# Designing a minibinder for a Parcubacteria four-helix bundle protein

A glycine, with no side chain to offer, lies among leucines and arginines on one helix of the target, a four-helix bundle protein from the Parcubacteria group. A 65-residue minibinder lays its third helix across this spot. All structures and outcomes here are computed, not measured, so the predicted effects on binding may be mistaken.

Target sequence: MVETKRKILNFTDLIAYKSSHSLVLKVYEFSKKFPADERFALTNQIRRAAISITSNIAEGFSRQTSNDKSHFYCMAKGSLTELESQLLISKDLGYLNITDHSSLGDLLKDTARLISGLIRSANNR

Starting binder: SEDEEIAAIAKSLAKALLPDIQSAEDVEALFKSVSLTDSFEKDIFYSEIAFLQQMLAEQAAEEQQ

Folding the sequences together gives this model.
């Protein structure tokens, strides 16, 4: 019988989105251990940066023109760099141990690679 | 260089499989079938996977009209 394979029609089908979604979940998981006095400071900022990555990938996917797609995918890459800086600060403040920082860093690198492919594709239209 | 040759081979292999890859499941299977630890190889392969997905999404959108 014919298989039920799906076309890529939604941003949730993108491996880049799945990777960035996993990154968001890990950021929330690890930031639960941050001191309470960071709740409206570093903890809030890190979580916003992570969510912005997924939001911008979803937005770029839905846009019609090459320039719009590229703009949002580049903003996703910018948010990813912001998160990278904040994770380094978290490690140096002792909120994030070396193993967890390395694990998040690996996923962050993989996500950056995937976003770069989206940018190239958007510019190749 | 050897790194550039390796990257070109990986890119050529991904492109050779492109006509046969048309679903989310196919792309996921391809992505999972290649286990890489080298940063340069990951830079090339992950970027090509994401490029492929966006291209397939454009094709699917045109078919849906």
């Amino acid at each position: 019988m014919v298989e039920t394979k799906r076309k890529i029609l939604n941003f949730t089908d993108l491996i880049a989105y799945k990777s960035s979604h996993s990154l968001v979940l890990k950021v929330y998981e690890f930031s639960k251990k941050f001191p309470a006095d960071e709740r409206f400071a570093l903890t809030n900022q890190i979580r916003r940066a992570a969510i912005s990555i997924t939001s911008n990938i979803a937005e770029g996917f839905s846009r019609q023109t090459s320039n719009d797609k590229s703009h949002f995918y580049c903003m996703a890459k910018g948010s990813l760099t912001e998160l990278e800086s904040q994770l380094l600060i978290s490690k140096d403040l002792g909120y994030l141990n070396i193993t967890d920082h390395s694990s998040l860093g690996d996923l962050l690198k993989d996500t950056a690679r995937l976003i770069s492919g989206l940018i190239r594709s958007a510019n190749n239209r | 260089s050897e790194d550039e040759e390796i990257a070109a081979i990986a890119k050529s292999l991904a492109k050779a499989l492109l006509p046969d890859i048309q679903s989310a499941e196919d792309v996921e299977a391809l992505f999972k079938s290649v286990s890489l630890t080298d940063s340069f190889e990951k830079d090339i392969f992950y970027s090509e996977i994401a490029f492929l997905q966006q291209m397939l999404a454009e094709q699917a959108a045109e078919e849906q009209q």

Each round alters the baseline, the best design so far. Changes are always in the binder, and the partners named for binder residues always belong to the target.

## Round 1: F51I/Q54F

On helix 3, Phe51 rests against the target's Arg120, Ser121 and Asn124, while Gln54 hydrogen-bonds to Tyr73 and touches Ser121. How does this variant's predicted binding compare with the baseline's?

Prediction: It comes out ahead and becomes the baseline. Ile51 sits on Gly117, and Phe54 covers Lys69, Leu118, Ser121 and Ala122. The binder's Ile49 gains Ile15 and Leu114, though its Glu48 loses a salt bridge to Arg120. Added nonpolar contact probably outweighs the lost polar bonds.

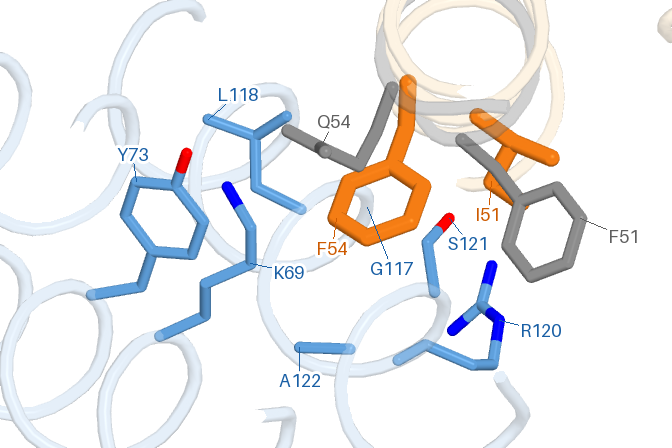
F51I/Q54F near the target's Lys69, Gly117 and Ser121, with old side chains gray, new ones orange and target residues blue. Each close-up shows one of several predicted models, with close polar atoms joined by dashes; the description keeps to bonds found in a majority of the models.

## Round 2: D20E/Q53E/F54E

Asp20, on helix 1, has no lasting partner. Gln53 touches Ile8, Leu14 and Ile15 and hydrogen-bonds to the backbone of Asp13 and Ile15. Phe54 covers the Leu118 patch. Would these changes tighten or loosen the modelled grip?

Prediction: Loosen it greatly. Glu20 stays free, Glu53 loses the Asp13 bond, and the binder shifts. Glu54 pairs with Lys69 and Arg125 and bonds to Tyr73, apparently too little to offset the losses.

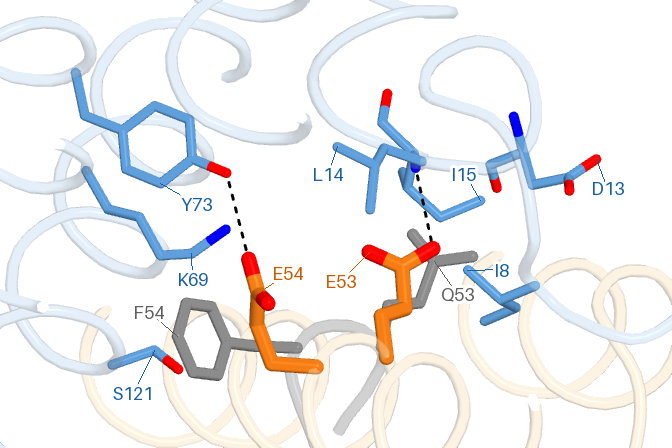
Q53E/F54E with the target's Asp13, Ile15, Lys69 and Tyr73.

## Round 3: Q53E/E63D

Gln53 holds its two backbone bonds, and Glu63, late in helix 3, forms a salt bridge with Lys7. Does predicted binding survive intact?

Prediction: No, it weakens. Asp63 keeps the bridge, but Glu53 loses Ile8 and the Asp13 bond, and the pose moves. A likely cause is that glutamine's amide can donate a hydrogen bond to a backbone carbonyl, whereas charged glutamate cannot.

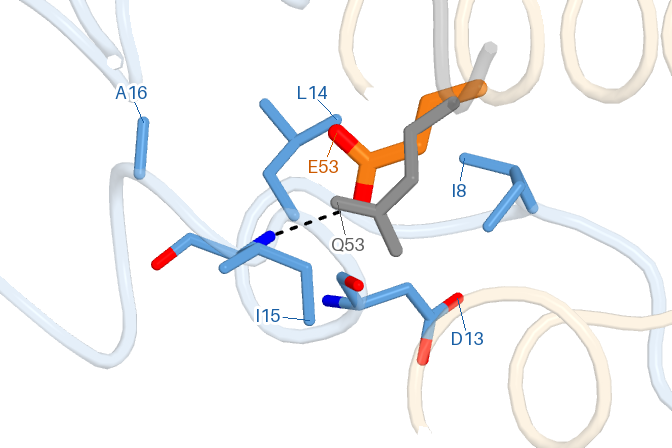
Q53E beside the target's Asp13, Leu14 and Ile15.

## Round 4: E28Q/S39T/L56V

Glu28, on helix 2, touches Leu107. On helix 3, Ser39 grazes Arg113 and Leu56 lies against Ile8. Where does this variant stand against the baseline in predicted binding?

Prediction: Far behind. Gln28 only brushes Asp110, Thr39 still grazes Arg113, and Val56 meets Lys7 and Ile8. These modest differences do not explain so large a drop.

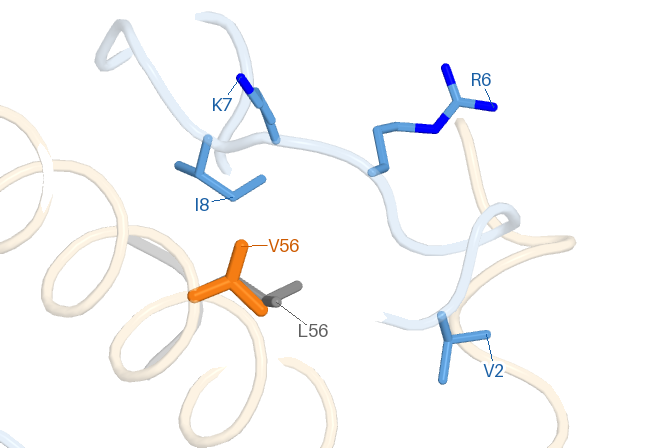
L56V near the target's Lys7 and Ile8.

## Round 5: P19D/E28G/M55L

Pro19 on helix 1 and Met55 on helix 3 have no stable partners, while Glu28 touches Leu107. Is the grip expected to tighten or loosen?

Prediction: It loosens. Asp19 bonds to Thr4 and the Lys5 backbone, and Leu55 reaches Val2, but Gly28 loses contact. Glycine may destabilize helix 2, and contacts with the target's N-terminal end may be worth little.

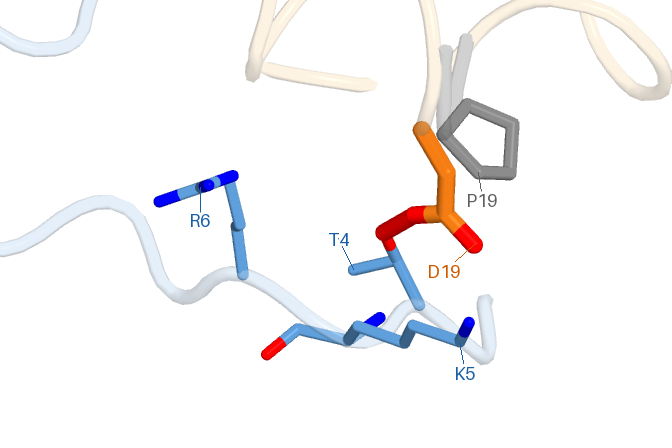
P19D with the target's Thr4, Lys5 and Arg6.

## Round 6: E41L/F54E

Glu41, on helix 3, makes no regular contact. Phe54 lies over Lys69, Leu118, Ser121 and Ala122. Does modelled binding come through intact?

Prediction: No, it weakens sharply. Leu41 finds no partner. Glu54 pairs with Lys69, bonds to Tyr73 and still touches Leu118 and Ser121, while the binder's Ile49 loses Leu114. Losing the ring may be costly in this baseline, though E41L could contribute.

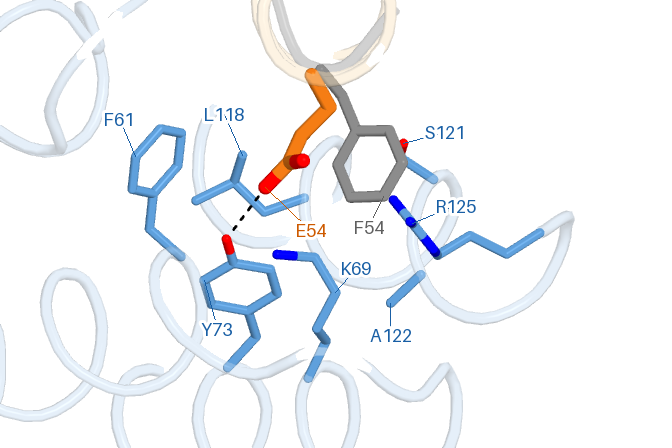
F54E among the target's Lys69, Tyr73, Leu118 and Ser121.

## Round 7: S47I/L52M/M55D

Along helix 3, Ser47 hydrogen-bonds to Arg120, while Leu52 and Met55 have no consistent partners. How does the variant stack up on predicted binding?

Prediction: Far behind the baseline. Ile47 leans on Arg113, Met52 stays free, and Asp55 gains a salt bridge to Arg125. Isoleucine has no hydroxyl to offer Arg120, which plausibly accounts for part of the loss.

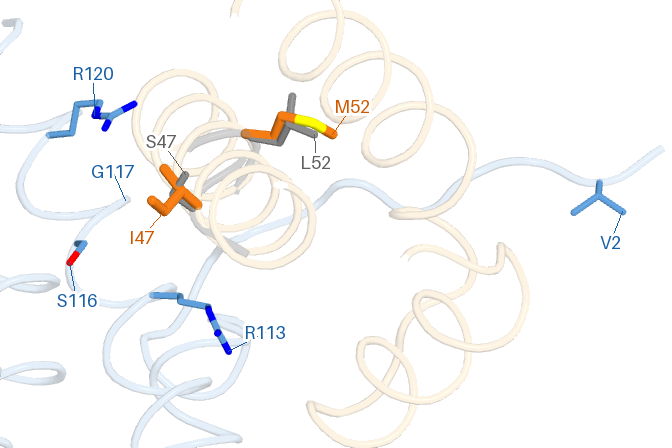
S47I/L52M with the target's Arg113, Gly117 and Arg120.

## Round 8: A50V/I51T/Q64E

Ala50 nestles against Leu114, Gly117 and Leu118, and Ile51 also touches Gly117. Gln64, near the binder's end, skims Leu9. Would the computed hold be tighter or looser?

Prediction: Much looser, with no reliable placement on the target. Branched valine may crowd the close approach to Gly117, and threonine makes that contact more polar, but neither is tested alone.

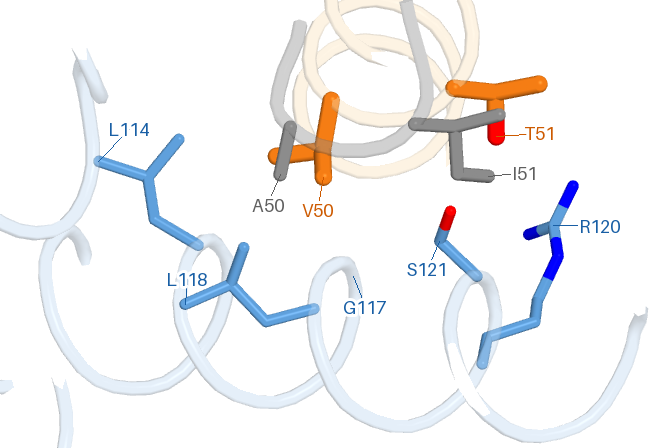
A50V/I51T facing the target's Leu114, Gly117 and Leu118.

## Round 9: L18I/Y46R

Leu18, on helix 1, has no sustained contact. Tyr46, on helix 3, spreads over Asp110, Arg113 and Leu114. Is binding predicted to hold up?

Prediction: No, it falls steeply, and the binder's position becomes uncertain. Arginine could pair with Asp110, but it removes a broad ring and brings positive charge near Arg113, a probable liability.

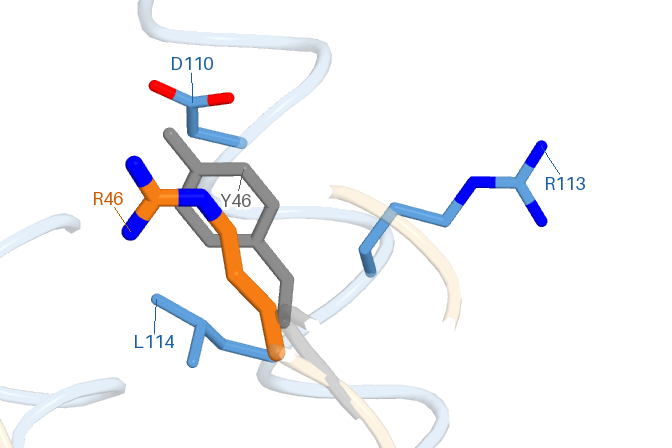
Y46R beside the target's Asp110, Arg113 and Leu114.

## Round 10: Y46P/L52I/E63S

Tyr46 covers Asp110, Arg113 and Leu114, Leu52 has no fixed partner, and Glu63 pairs with Lys7. Is predicted binding ahead of the baseline, behind it or level?

Prediction: Far behind, with no trustworthy arrangement of the complex. Proline is the main suspect, since it both removes the aromatic ring and interrupts a helix's backbone hydrogen bonding.

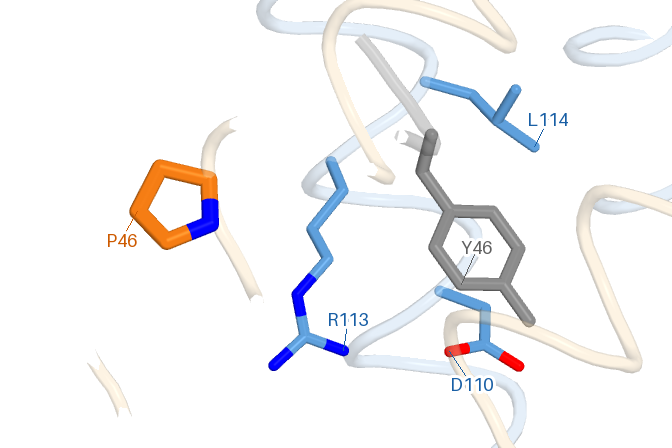
Y46P overlaid on the baseline pose, with the target's Asp110, Arg113 and Leu114.

## Round 11: Y46F/L56D

Tyr46 again starts on Asp110, Arg113 and Leu114, and Leu56 on Ile8. Would this pair strengthen or weaken the modelled grip?

Prediction: Weaken it. Phe46 keeps all three partners, and Asp56 still touches Ile8. A carboxylate against that nonpolar side chain seems the likelier problem, although the missing tyrosine hydroxyl may also matter.

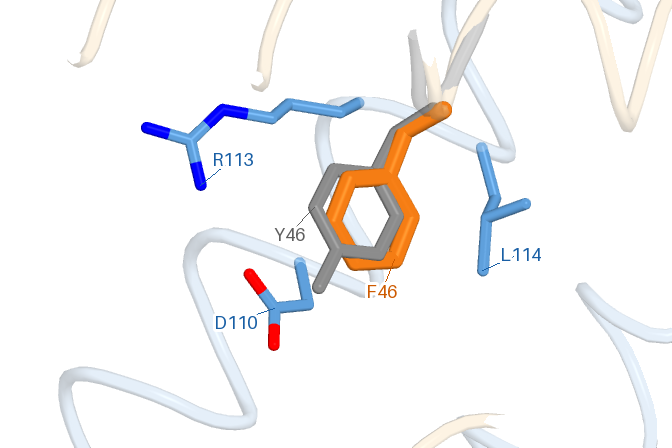
Y46F against the target's Asp110, Arg113 and Leu114.

## Round 12: Q22V/K42S/Q53R

Gln22, in a binder loop, touches Arg6. Lys42, on helix 3, lies against Arg113 despite their like charges. Gln53 bonds to the Asp13 and Ile15 backbone. Does computed binding survive intact?

Prediction: No, it drops heavily, and no convincing pose emerges. Arginine may be too long for the place glutamine fills, undoing any benefit from easing the repulsion at Arg113.

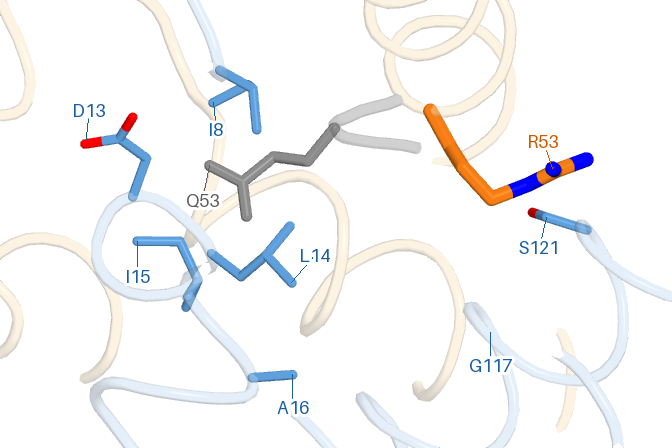
Q53R overlaid on the baseline pose, near the target's Asp13, Leu14 and Ile15.

## Round 13: E58A/A60E

Late in helix 3, Glu58 forms a salt bridge with Arg125, and Ala60 lightly touches Ile8 and Leu9. How does predicted binding compare with the baseline's?

Prediction: It is far poorer, and the binder cannot be placed with confidence. One change removes a charge pair and the other puts charge beside nonpolar residues, so either could be responsible.

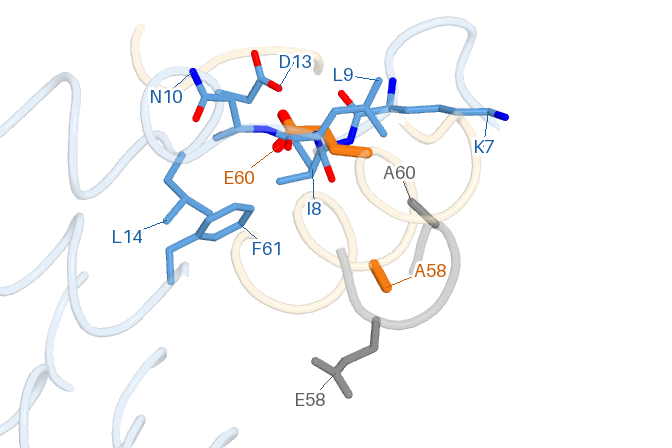
E58A/A60E overlaid on the baseline pose, with the target's Ile8, Leu9 and Phe61.

## Round 14: I21E/A50S/A57L

Ile21, in the binder's loop, touches Ile15. Ala50 faces Leu114, Gly117 and Leu118, and Ala57 meets Ile8 and Phe61. Should the model show a tighter or looser grip?

Prediction: A far looser one, without a dependable pose. Two nonpolar contacts receive polar groups and a third receives extra bulk, all of which could spoil a close fit.

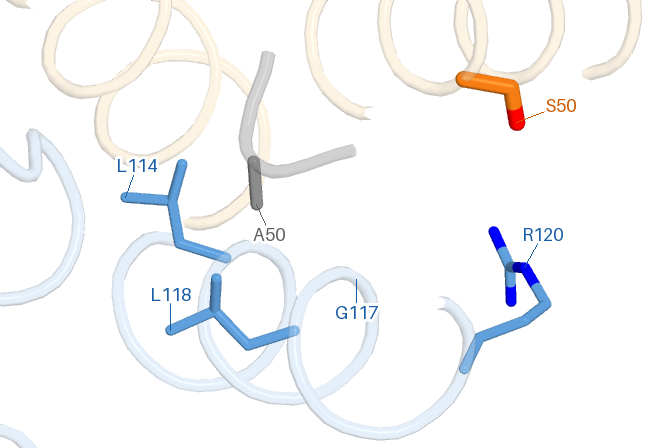
A50S overlaid on the baseline pose, facing the target's Leu114, Gly117 and Leu118.

## Round 15: E48A/I51F/F54E

Glu48, on helix 3, now has no lasting partner. Ile51 sits on Gly117, and Phe54 covers Lys69, Leu118, Ser121 and Ala122. Does predicted binding survive intact?

Prediction: Yes, and it improves, making this the baseline. Ala48 stays free, Phe51 regains Arg120, Ser121 and Asn124, and Glu54 pairs with Lys69. The binder shifts, giving up some contact with Ile15 and Leu114 but bringing Asp3, Ile6 and Ala7 of its first helix onto Arg120.

Glu54 accompanies large predicted losses in rounds 2 and 6, both with Ile51. Perhaps this region needs a ring near Ser121, which either position 51 or 54 can supply. E48A may help too.

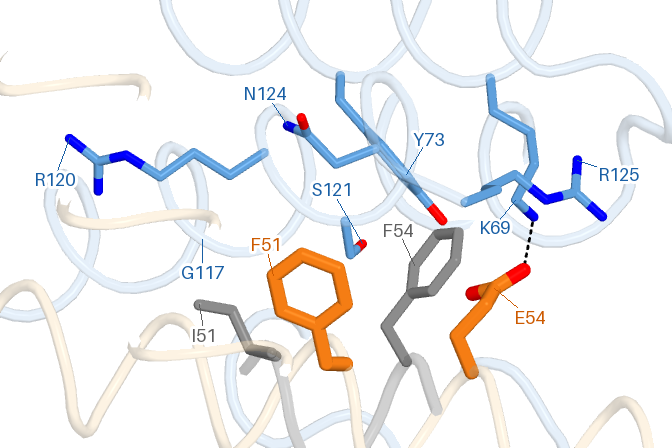
I51F/F54E with the target's Lys69, Arg120, Ser121 and Asn124.

## Round 16: A60I/E63N

Ala60 now touches Ile8, and Glu63 pairs with Lys7. Where does this variant stand on predicted binding?

Prediction: Roughly level, so the baseline stays. Ile60 meets Lys7 and Ile8, Asn63 loses contact, and the binder's Asp26 loses its bridge to Lys5. Either these outlying salt bridges matter little or the added packing compensates.

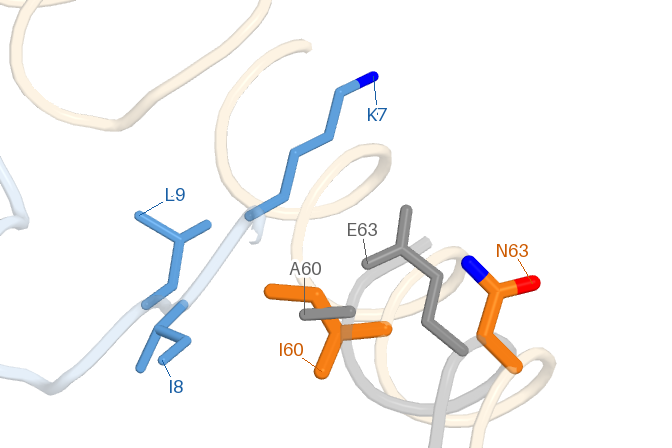
A60I/E63N near the target's Lys7, Ile8 and Leu9.

## Round 17: Q22E/F31D/F51Q

Gln22 skims Lys5, Arg6 and Lys7. Phe31, on helix 2, contacts Ile15 and Leu114, and Phe51 covers Arg120, Ser121 and Asn124. Would the modelled grip tighten or loosen?

Prediction: It loosens greatly. Glu22 just brushes Arg6, Asp31 keeps only Ile15, and Gln51 keeps only Ser121, now with a hydrogen bond. Giving up two broad nonpolar surfaces is the likely cost.

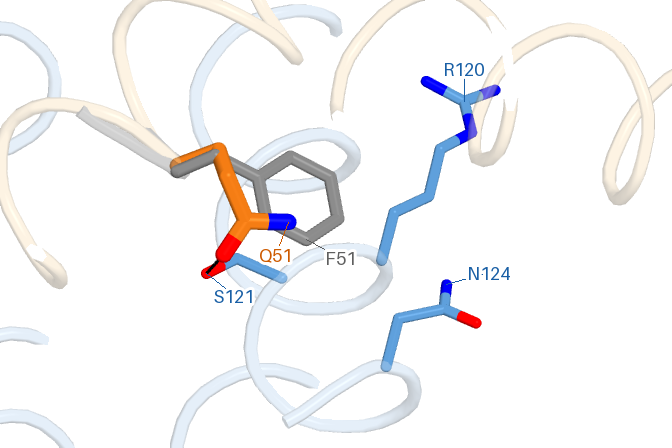
F51Q beside the target's Arg120, Ser121 and Asn124.

## Round 18: F31R/K42P/Q53E

Phe31 spans Ile15 and Leu114, and Lys42 lies against Arg113. Gln53 touches Leu9 and Leu14 and makes its two backbone bonds. Is binding expected to stay intact?

Prediction: No, it weakens severely. Arg31 loses Leu114, and Glu53 loses Leu9 and the Asp13 bond. Pro42 still touches Arg113, but the binder's Ser39 and Asp43 lose their bonds to it, suggesting that proline distorts the start of helix 3.

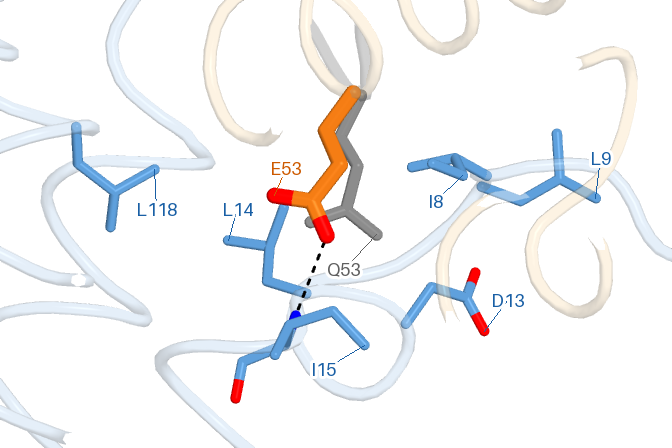
Q53E with the target's Leu9, Asp13, Leu14 and Ile15.

## Round 19: E25D/E54K/E63R

Glu25, on helix 2, grazes Arg6. Glu54 pairs with Lys69, and Glu63 with Lys7. How does the variant stack up against the baseline on predicted binding?

Prediction: Far behind, with no credible pose. Both salt bridges give way to positive charges facing lysines, so repulsion is a reasonable explanation.

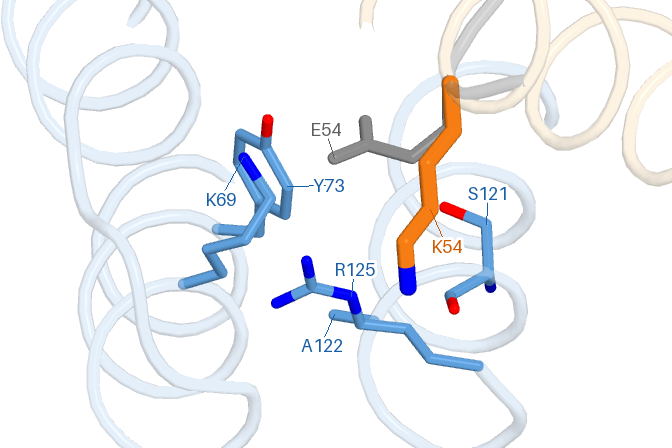
E54K overlaid on the baseline pose, near the target's Lys69, Tyr73 and Arg125.

## What the target wants from a binder

The best design overall comes from round 15 and is predicted to bind far better than the starting one. With Phe51 restored, its net changes are E48A/Q54E.

Final binder: SEDEEIAAIAKSLAKALLPDIQSAEDVEALFKSVSLTDSFEKDIFYSAIAFLQEMLAEQAAEEQQ

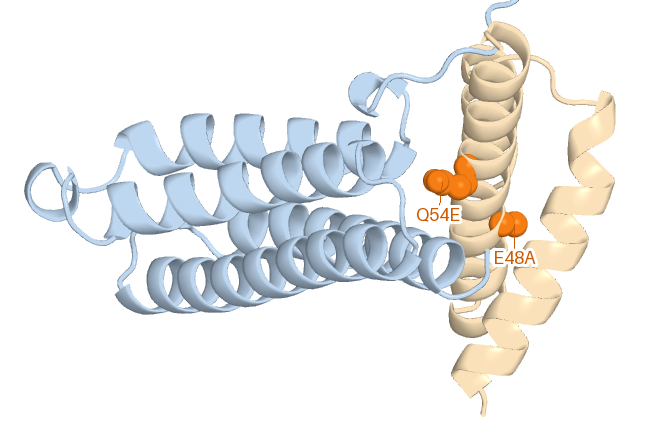
The whole final complex, with the target pale blue, the binder pale orange and side chains that differ from the start as orange spheres.

Because changes come in groups, single-position preferences are inferences. The predictions favor a nonpolar center on the binder's third helix: Tyr46 over the target's Arg113 and Leu114, small Ala50 against Gly117 and Leu118, and Phe51 across Arg120, Ser121 and Asn124. The binder's Phe31, Leu56 and Ala57 extend this surface to Ile15, Leu9 and Phe61.

They also favor well-placed polar groups. The binder's Gln53 supplies an amide for the Asp13 and Ile15 backbone, and its Ser47 a hydroxyl for Arg120. Acidic binder residues meet the positive rim: Asp3 with Arg120, Asp43 with Arg113, Glu58 with Arg125, and Glu54 with Lys69, the last favored only alongside Phe51 and Ala48. Positions 60 and 63 appear more forgiving, accepting isoleucine and asparagine together.

The predictions argue against proline within helix 3, bulk or polarity at position 50, charge at 31, 53 or 56, positive side chains facing the target's lysines and arginines, and leaving both 51 and 54 without an aromatic ring.